The target is a helix-turn-helix transcriptional regulator from Rothia.

Target sequence: MPRKGTGKANRFSELLNEEIKVLMTRQSQTLVSMEEQTGISRNRLSKSVYNSESPLNTNELDQLCKALGAKPSEVVRRAERALQYESFALAAYRSDEPKGADEIFE

Starting antibody Fv, numbered sequentially along each chain: VH: QVQLVQSGAEVRKPGASVKVSCKASGDTLLYFTVSWVRQAPGQGLEWMGSIRPAFGDTAYAQKFQGRVTITADESTSTAYMELSSLRSEDTAIYYCARSLTPFTALFSWGKGTLVTVSS VL: DIQMTQSPSTLSASIGDRVTITCRASEGIYEELAWYQQKPGKAPKLLIYKASNLASGAPSRFSGSGSGTDFTLTISSLQPDDFATYYCQQTYLILRTFGGGTKLEIK

This is the structural model for those sequences.
């Protein structure tokens, strides 16, 4: 049975993808090396982890975390914190900017 | 408007270390990613590394790995960059800059700190 | 690391000219590319983010385009205030890299 795509990543999922990308960079992991370790294709990793066109699914998150020596719970927690801090950052930025300047970040 | 205030100019001898500070005036660095970028006289911009103060995690350009240390003090809303084993080639203006995430544009920059390394 | 190659390194142009500056990434970076303007003695200033989005406060004569490996910054009608050095930066990896810069000079 073909698997239906999950659609575009929401902001939480984008930040979750970014946390995986941070871990890959800190460990000098490439798309090739992660494909070898996880079996997730380079194209799929590029579209999720690097470009955030789509969210990671839970199986992919588990396999990436195992390869990176990370706990999925910690990666999720960091994404939640990043989302919260981004909300605070946007509020602080808007209080310093003239009205209508908020598009610089989305 | 957020202002990034950097510490003053420094002069050092080869082999020494230098530590430059960057403070957000009027709000906090905690919610942002802080990068350090340098520019030697007449040269281009060179990204050195970054920190997320809220997480304490850092990333360093390969060229500076082992010589640069980036830290932050959440209580004072101040980021620091320390460069060790200085050489004359490290003479440059050192900028701090901030972005929303490690992967977004540097929308806010300090004025720069001149570091001169001379024998 | 991803290398960013800007061209030309120096560009002479007259007021009113349409100016195009290019930036090439050594591997695909999608749209994760920023442009900065720097005037002598000043810090860089964000001009374009995510390849094509104009930063707050940047003049509308500036535009960015491209995806993948090839990117352009265009000034539709050059003004005196636009004589500066322009840098691209990939934001695709946490280990960011700048292009070598393009100095835009008055002809």
């Amino acid at each position: 049975m073909p698997r239906k795509g999950t659609g575009k990543a929401n902001r939480f999922s984008e930040l979750l993808n970014e946390e995986i990308k941070v871990l890959m960079t800190r460990q000098s992991q490439t798309l090739v090396s992660m494909e070898e370790q996880t079996g997730i294709s380079r194209n799929r990793l590029s579209k999720s982890v690097y470009n955030s066109e789509s969210p990671l699914n839970t199986n992919e998150l588990d396999q990436l975390c195992k390869a990176l020596g990370a706990k999925p719970s910690e990666v999720v927690r960091r994404a939640e914190r990043a989302l919260q801090y981004e909300s605070f950052a946007l509020a602080a930025y808007r209080s310093d900017e003239p009205k209508g300047a908020d598009e610089i970040f989305e | 408007q957020v202002q990034l205030v950097q510490s003053g100019a420094e002069v050092r001898k080869p082999g020494a270390s230098v530590k430059v500070s960057c403070k957000a005036s009027g709000d906090t660095l905690l919610y942002f990613t802080v990068s350090w970028v340098r520019q030697a006289p007449g040269q281009g911009l060179e990204w050195m590394g970054s920190i997320r103060p809220a997480f304490g995690d850092t990333a360093y350009a390969q060229k500076f790995q082992g010589r640069v240390t980036i830290t932050a003090d959440e209580s004072t809303s101040t980021a620091y960059m320390e460069l060790s084993s200085l050489r004359s080639e490290d003479t440059a203006i050192y900028y701090c800059a901030r972005s929303l995430t490690p992967f977004t544009a540097l929308f806010s920059w300090g004025k720069g700190t001149l570091v001169t390394v001379s024998s | 690391d991803i290398q960013m190659t800007q061209s030309p390194s120096t560009l002479s142009a007259s007021i009113g000219d349409r100016v195009t500056i290019t930036c090439r990434a050594s591997e695909g970076i999608y749209e994760e590319l920023a442009w900065y303007q720097q005037k002598p003695g000043k810090a860089p200033k964000l001009l374009i983010y995510k390849a094509s989005n104009l930063a707050s406060g940047a003049p509308s004569r500036f535009s960015g385009s491209g995806s993948g490996t090839d990117f352009t910054l265009t000034i539709s009608s050059l003004q005196p205030d636009d004589f500066a050095t322009y840098y691209c930066q990939q934001t695709y990896l946490i280990l960011r890299t700048f292009g070598g810069g393009t100095k835009l000079e008055i002809k």

All structures and effects here are unverified predictions from a structural model, not measurements.

The first variant is VH D57Y/T101W. D57 lies against target R26 and salt-bridges R78, while T101 hydrogen-bonds to target E18. Carrying these swaps, the binder is predicted to be far weaker than the starting design, which remains the reference. No reliable pose emerges; trading small polar partners for bulky rings may be the problem.

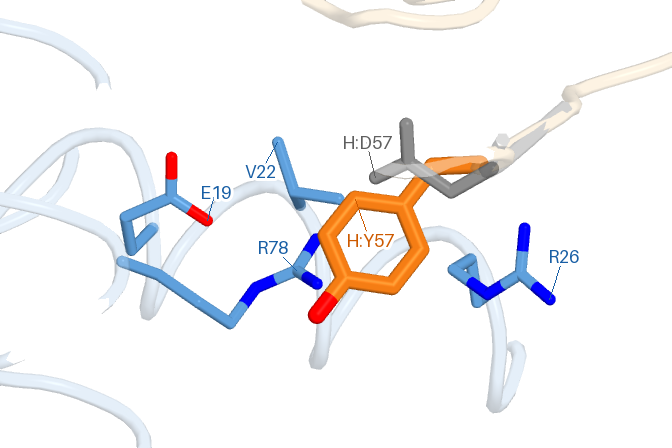
VH D57Y overlaid on the earlier pose near target R26 and R78, with the old side chain gray, the new one orange and target residues blue. Throughout, dashed lines are the polar contacts of just the one model drawn; the text goes by what most predictions agree on, which may be fewer bonds.

Next comes VH R52I/A54L/L100D with VL Y30F. R52 salt-bridges target E19, A54 touches Y85, L100 touches F105, and Y30 hydrogen-bonds to S46. Together they produce far looser predicted binding. The model cannot place this variant confidently, so the cause is unclear.

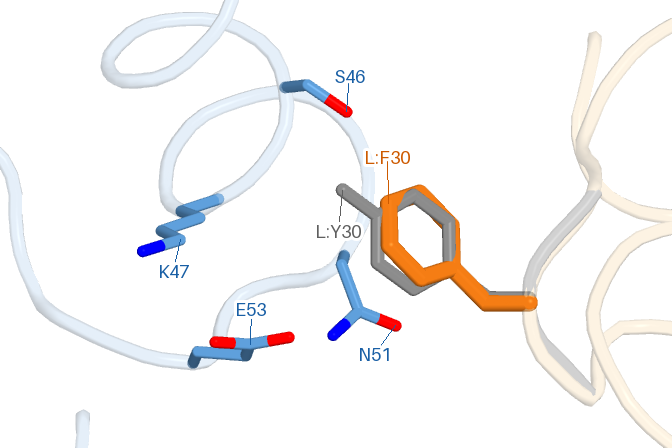
VL Y30F overlaid on the earlier pose near target S46 and N51.

VL Y30F returns with VH L30Y, whose leucine has no steady contact. Predicted affinity increases, making this the reference. VH Y30 grazes target Y85, and VL F30 rests against S46 and N51, suggesting the lost hydrogen bond is dispensable.

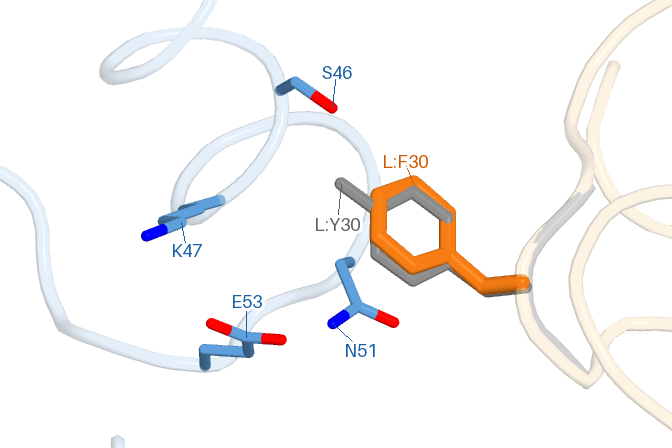
VL Y30F beside target S46 and N51.

VL F30Y/T91Y restores that hydroxyl and enlarges a residue with no steady contact. In the model, it performs like the reference and is not kept. The bond to target S46 returns without apparent benefit, and Y91 finds no partner.

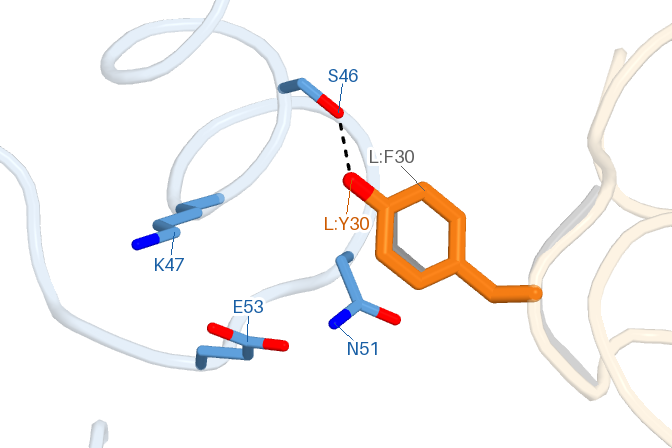
VL F30Y beside target S46 and N51.

VH Y31W/R52N changes the ring lying against target Y85, F88 and A89, and the arginine paired with E19. This binder is probably far weaker than the reference. It has no dependable pose, though both variants lacking R52 fare badly, hinting that its salt bridge matters.

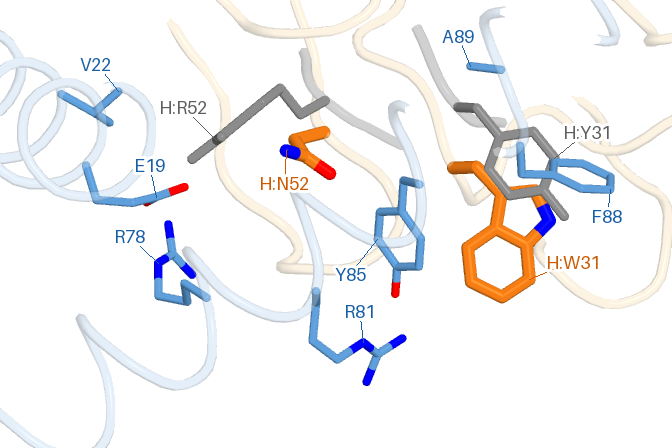
VH Y31W/R52N with target E19, Y85, F88 and A89.

In VL Y49L/Y92V, framework Y49 only brushes target I104 and E106, while CDR-L3 Y92 touches Y50 and bonds to K21 through a backbone hydrogen bond. The pair produces tighter predicted binding and becomes the reference. V92 keeps both interactions, so a ring seems unnecessary there. L49 remains peripheral, and VL S56 gains a backbone hydrogen bond to target E103.

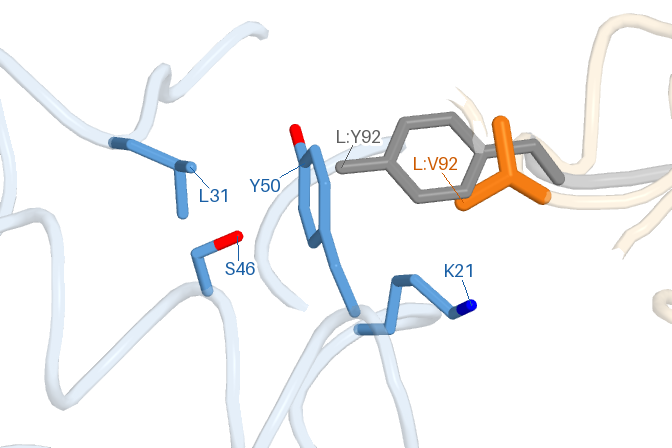
VL Y92V near target K21 and Y50.

VL L49Y/S56L reverts the peripheral leucine and replaces that serine. Predicted affinity is maintained, and the reference stays. Y49 meets target I104 and L56 meets G100 and E103, perhaps offsetting the lost hydrogen bond.

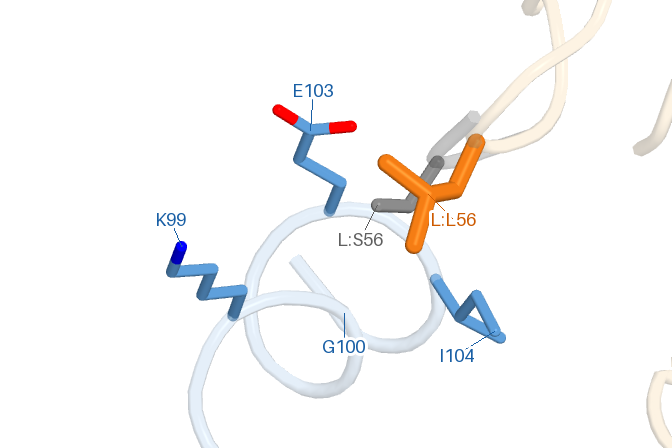
VL S56L near target G100 and E103.

VH Y31M/T101H alters the contacts with the target's Y85 patch and E18. The variant is predicted to underperform the reference. M31 loses target A89, and H101 leaves E18 to hydrogen-bond with R11 and E86. These new bonds apparently fail to repay the losses.

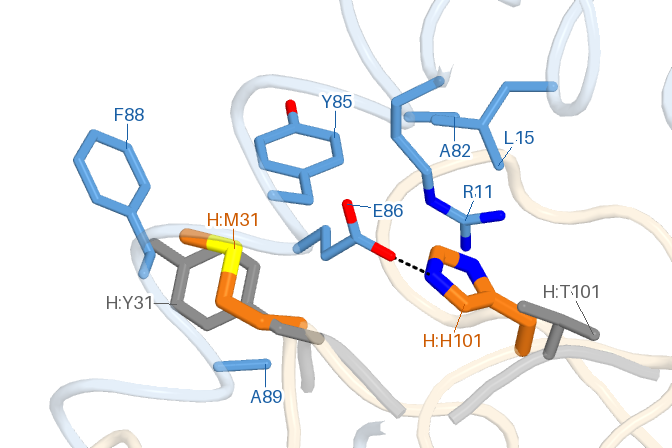
VH Y31M/T101H with target R11, Y85, E86 and F88.

VH F55L/D57Y changes CDR-H2, where F55 nestles against target R78, R81, A82 and Y85, and D57 pairs with R78. The binder is probably far weaker. L55 keeps Y85 and makes a backbone hydrogen bond to R78, while Y57 touches V22 and R26. Reduced packing and the missing salt bridge could both contribute.

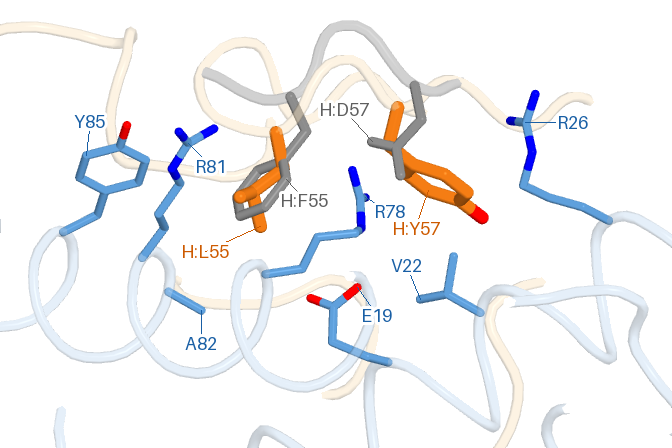
VH F55L/D57Y with target V22, R26, R78 and Y85.

VH Y31F/L100Y/T101V/F103M covers Y31 on the Y85 patch and much of CDR-H3: L100 touches target E86, T101 bonds to E18, and F103 spans E18, K21 and V22. These swaps produce looser predicted binding. The pose shifts, with F31 keeping its partners and Y100 moving to target A89 and L90. V101 cannot make threonine's hydrogen bond and M103 loses V22, both plausible costs.

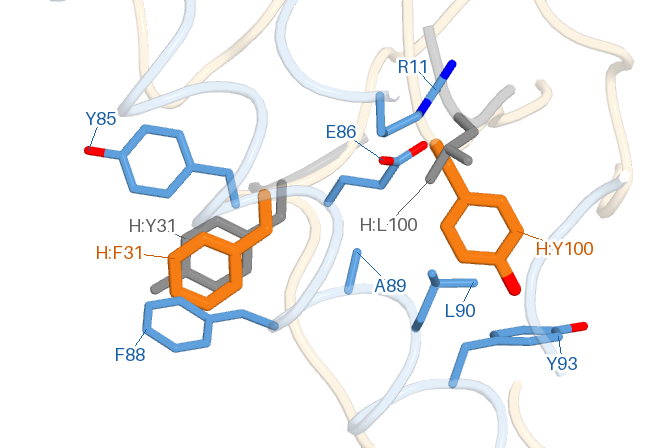
VH Y31F/L100Y near target Y85, A89 and L90.

Next is VH P102R/F103I with VL L49K/A55E. Apart from F103, these residues only skim the target, P102 at E18 and the VL pair around E103. Predicted affinity decreases sharply. In a shifted pose, R102 sits near target R11 and E55 near E97, suggesting like-charge repulsion. I103 loses V22, and VH T101 lets go of E18.

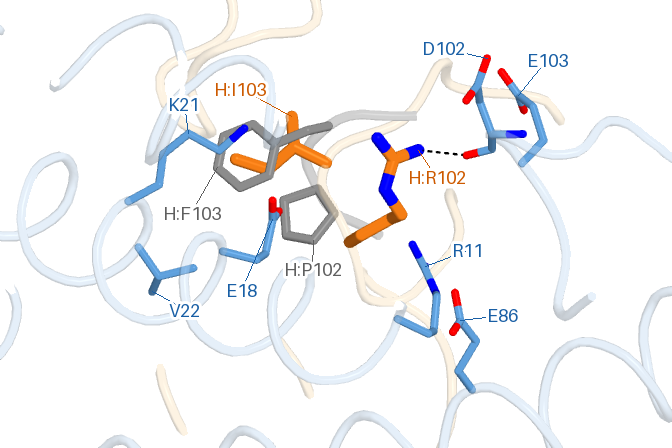
VH P102R/F103I near target R11, E18, K21 and V22.

VH A54T/F55Y adds hydroxyls to neighbours that both touch target Y85. The modelled binder falls far short of the reference. The pose moves, T54 keeps Y85, Y55 retains only R78, and VH D57 loses its salt bridge. This snug site may have little room for extra polar atoms.

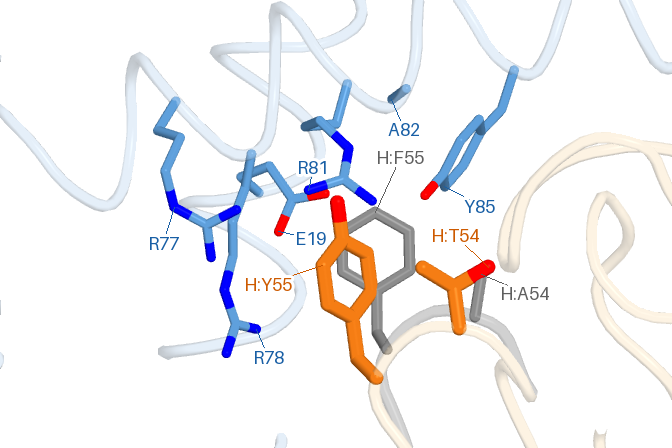
VH A54T/F55Y near target R78 and Y85.

VH F55W enlarges the same ring, alongside VL L49K/A55L/L93Y; L49 and A55 skim target E103, and L93 touches Y50. This binder is probably far weaker. W55 keeps phenylalanine's partners, but the pose shifts, K49 and L55 make no steady contact, and Y93 hardly reaches Y50. The loss cannot be pinned on tryptophan alone.

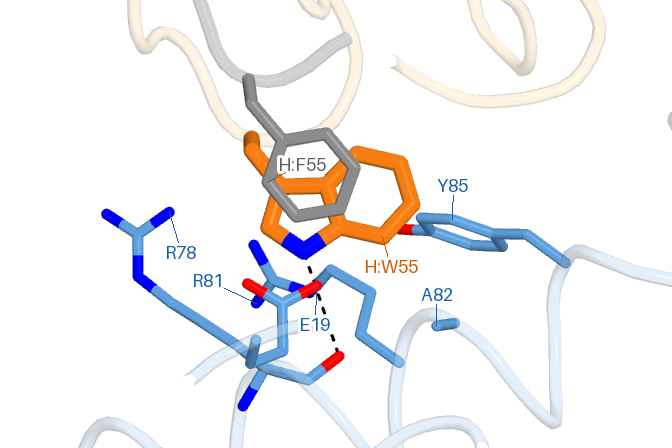
VH F55W against target R78, R81, A82 and Y85.

VH F55T with VL S56N shrinks the ring and replaces the serine bonded to target E103. The combination produces far looser predicted binding. In the altered pose, N56 bonds to the backbone of target D96, while T55 loses steady contact altogether, the likelier cost.

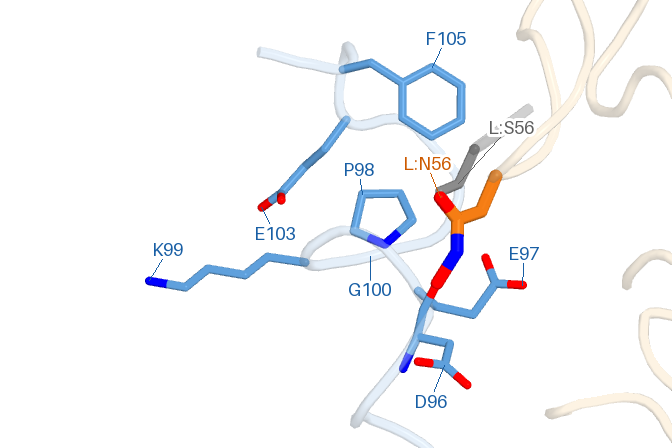
VL S56N near target D96 and E103.

VH F55D with VL F30W puts an acid at the ring's site and enlarges the residue touching target S46, Y50 and N51. Predicted affinity decreases. W30 hydrogen-bonds to S46 and reaches K47, but D55 touches only Y85, forming no salt bridge with the nearby arginines. VH T101 also loses E18, and these losses probably outweigh any gain.

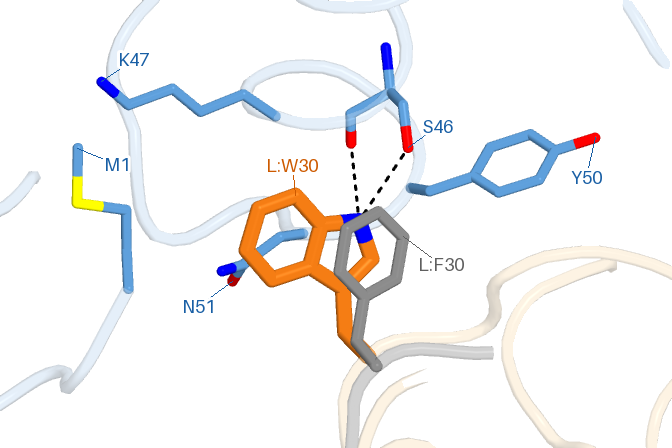
VL F30W near target S46, K47, Y50 and N51.

VH T104S comes with VL E32K/V92L/L93I. T104 has no steady contact, E32 brushes target N51, and V92 and L93 touch Y50. The variant is predicted to outperform the reference and replaces it. K32 settles against N51, L92 and I93 keep their predecessors' contacts, and S104 stays free. A closer fit around Y50 and N51 is plausible, though no swap is isolated.

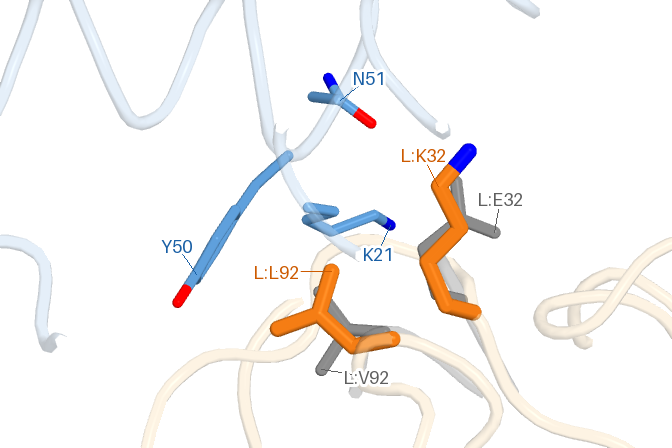
VL E32K/V92L with target K21, Y50 and N51.

That variant is the best overall, predicted to bind far better than the start, with a confidently modelled interface. It carries VH L30Y/T104S and VL Y30F/E32K/Y49L/Y92L/L93I.

Final sequence: VH: QVQLVQSGAEVRKPGASVKVSCKASGDTLYYFTVSWVRQAPGQGLEWMGSIRPAFGDTAYAQKFQGRVTITADESTSTAYMELSSLRSEDTAIYYCARSLTPFSALFSWGKGTLVTVSS VL: DIQMTQSPSTLSASIGDRVTITCRASEGIFEKLAWYQQKPGKAPKLLILKASNLASGAPSRFSGSGSGTDFTLTISSLQPDDFATYYCQQTLIILRTFGGGTKLEIK

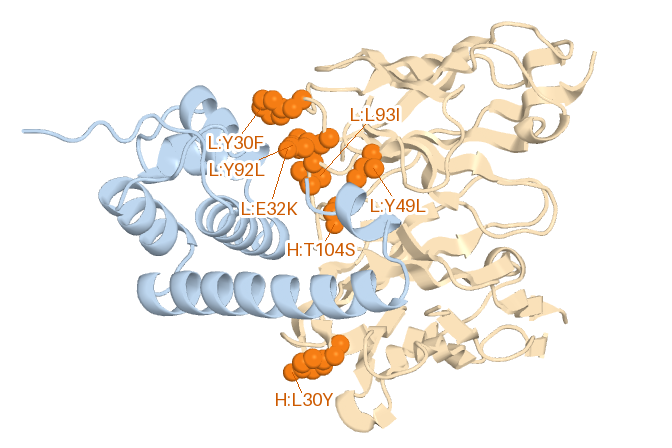
The final complex, with the target pale blue, the binder pale orange and side chains that differ from the start as orange spheres.

Against this target, the predictions favor keeping the VH core: phenylalanine at 55 against target R78, R81, A82 and Y85, small A54 beside it, and an aromatic at 31 over Y85, F88 and A89. They also favor VH R52 and D57 as charge partners for target E19 and R78, a small hydrogen-bonding residue at VH 101 for E18, and VH F103 reaching V22. Since swaps always come in groups, these preferences are inferences.

VL looks more adaptable. The favored combination has an aromatic at 30 by target S46, lysine at 32 by N51, and aliphatic residues at 92 and 93 against Y50. The predictions argue against replacing VH F55, giving up the CDR-H2 salt bridges, or placing like charges near target R11 and E97.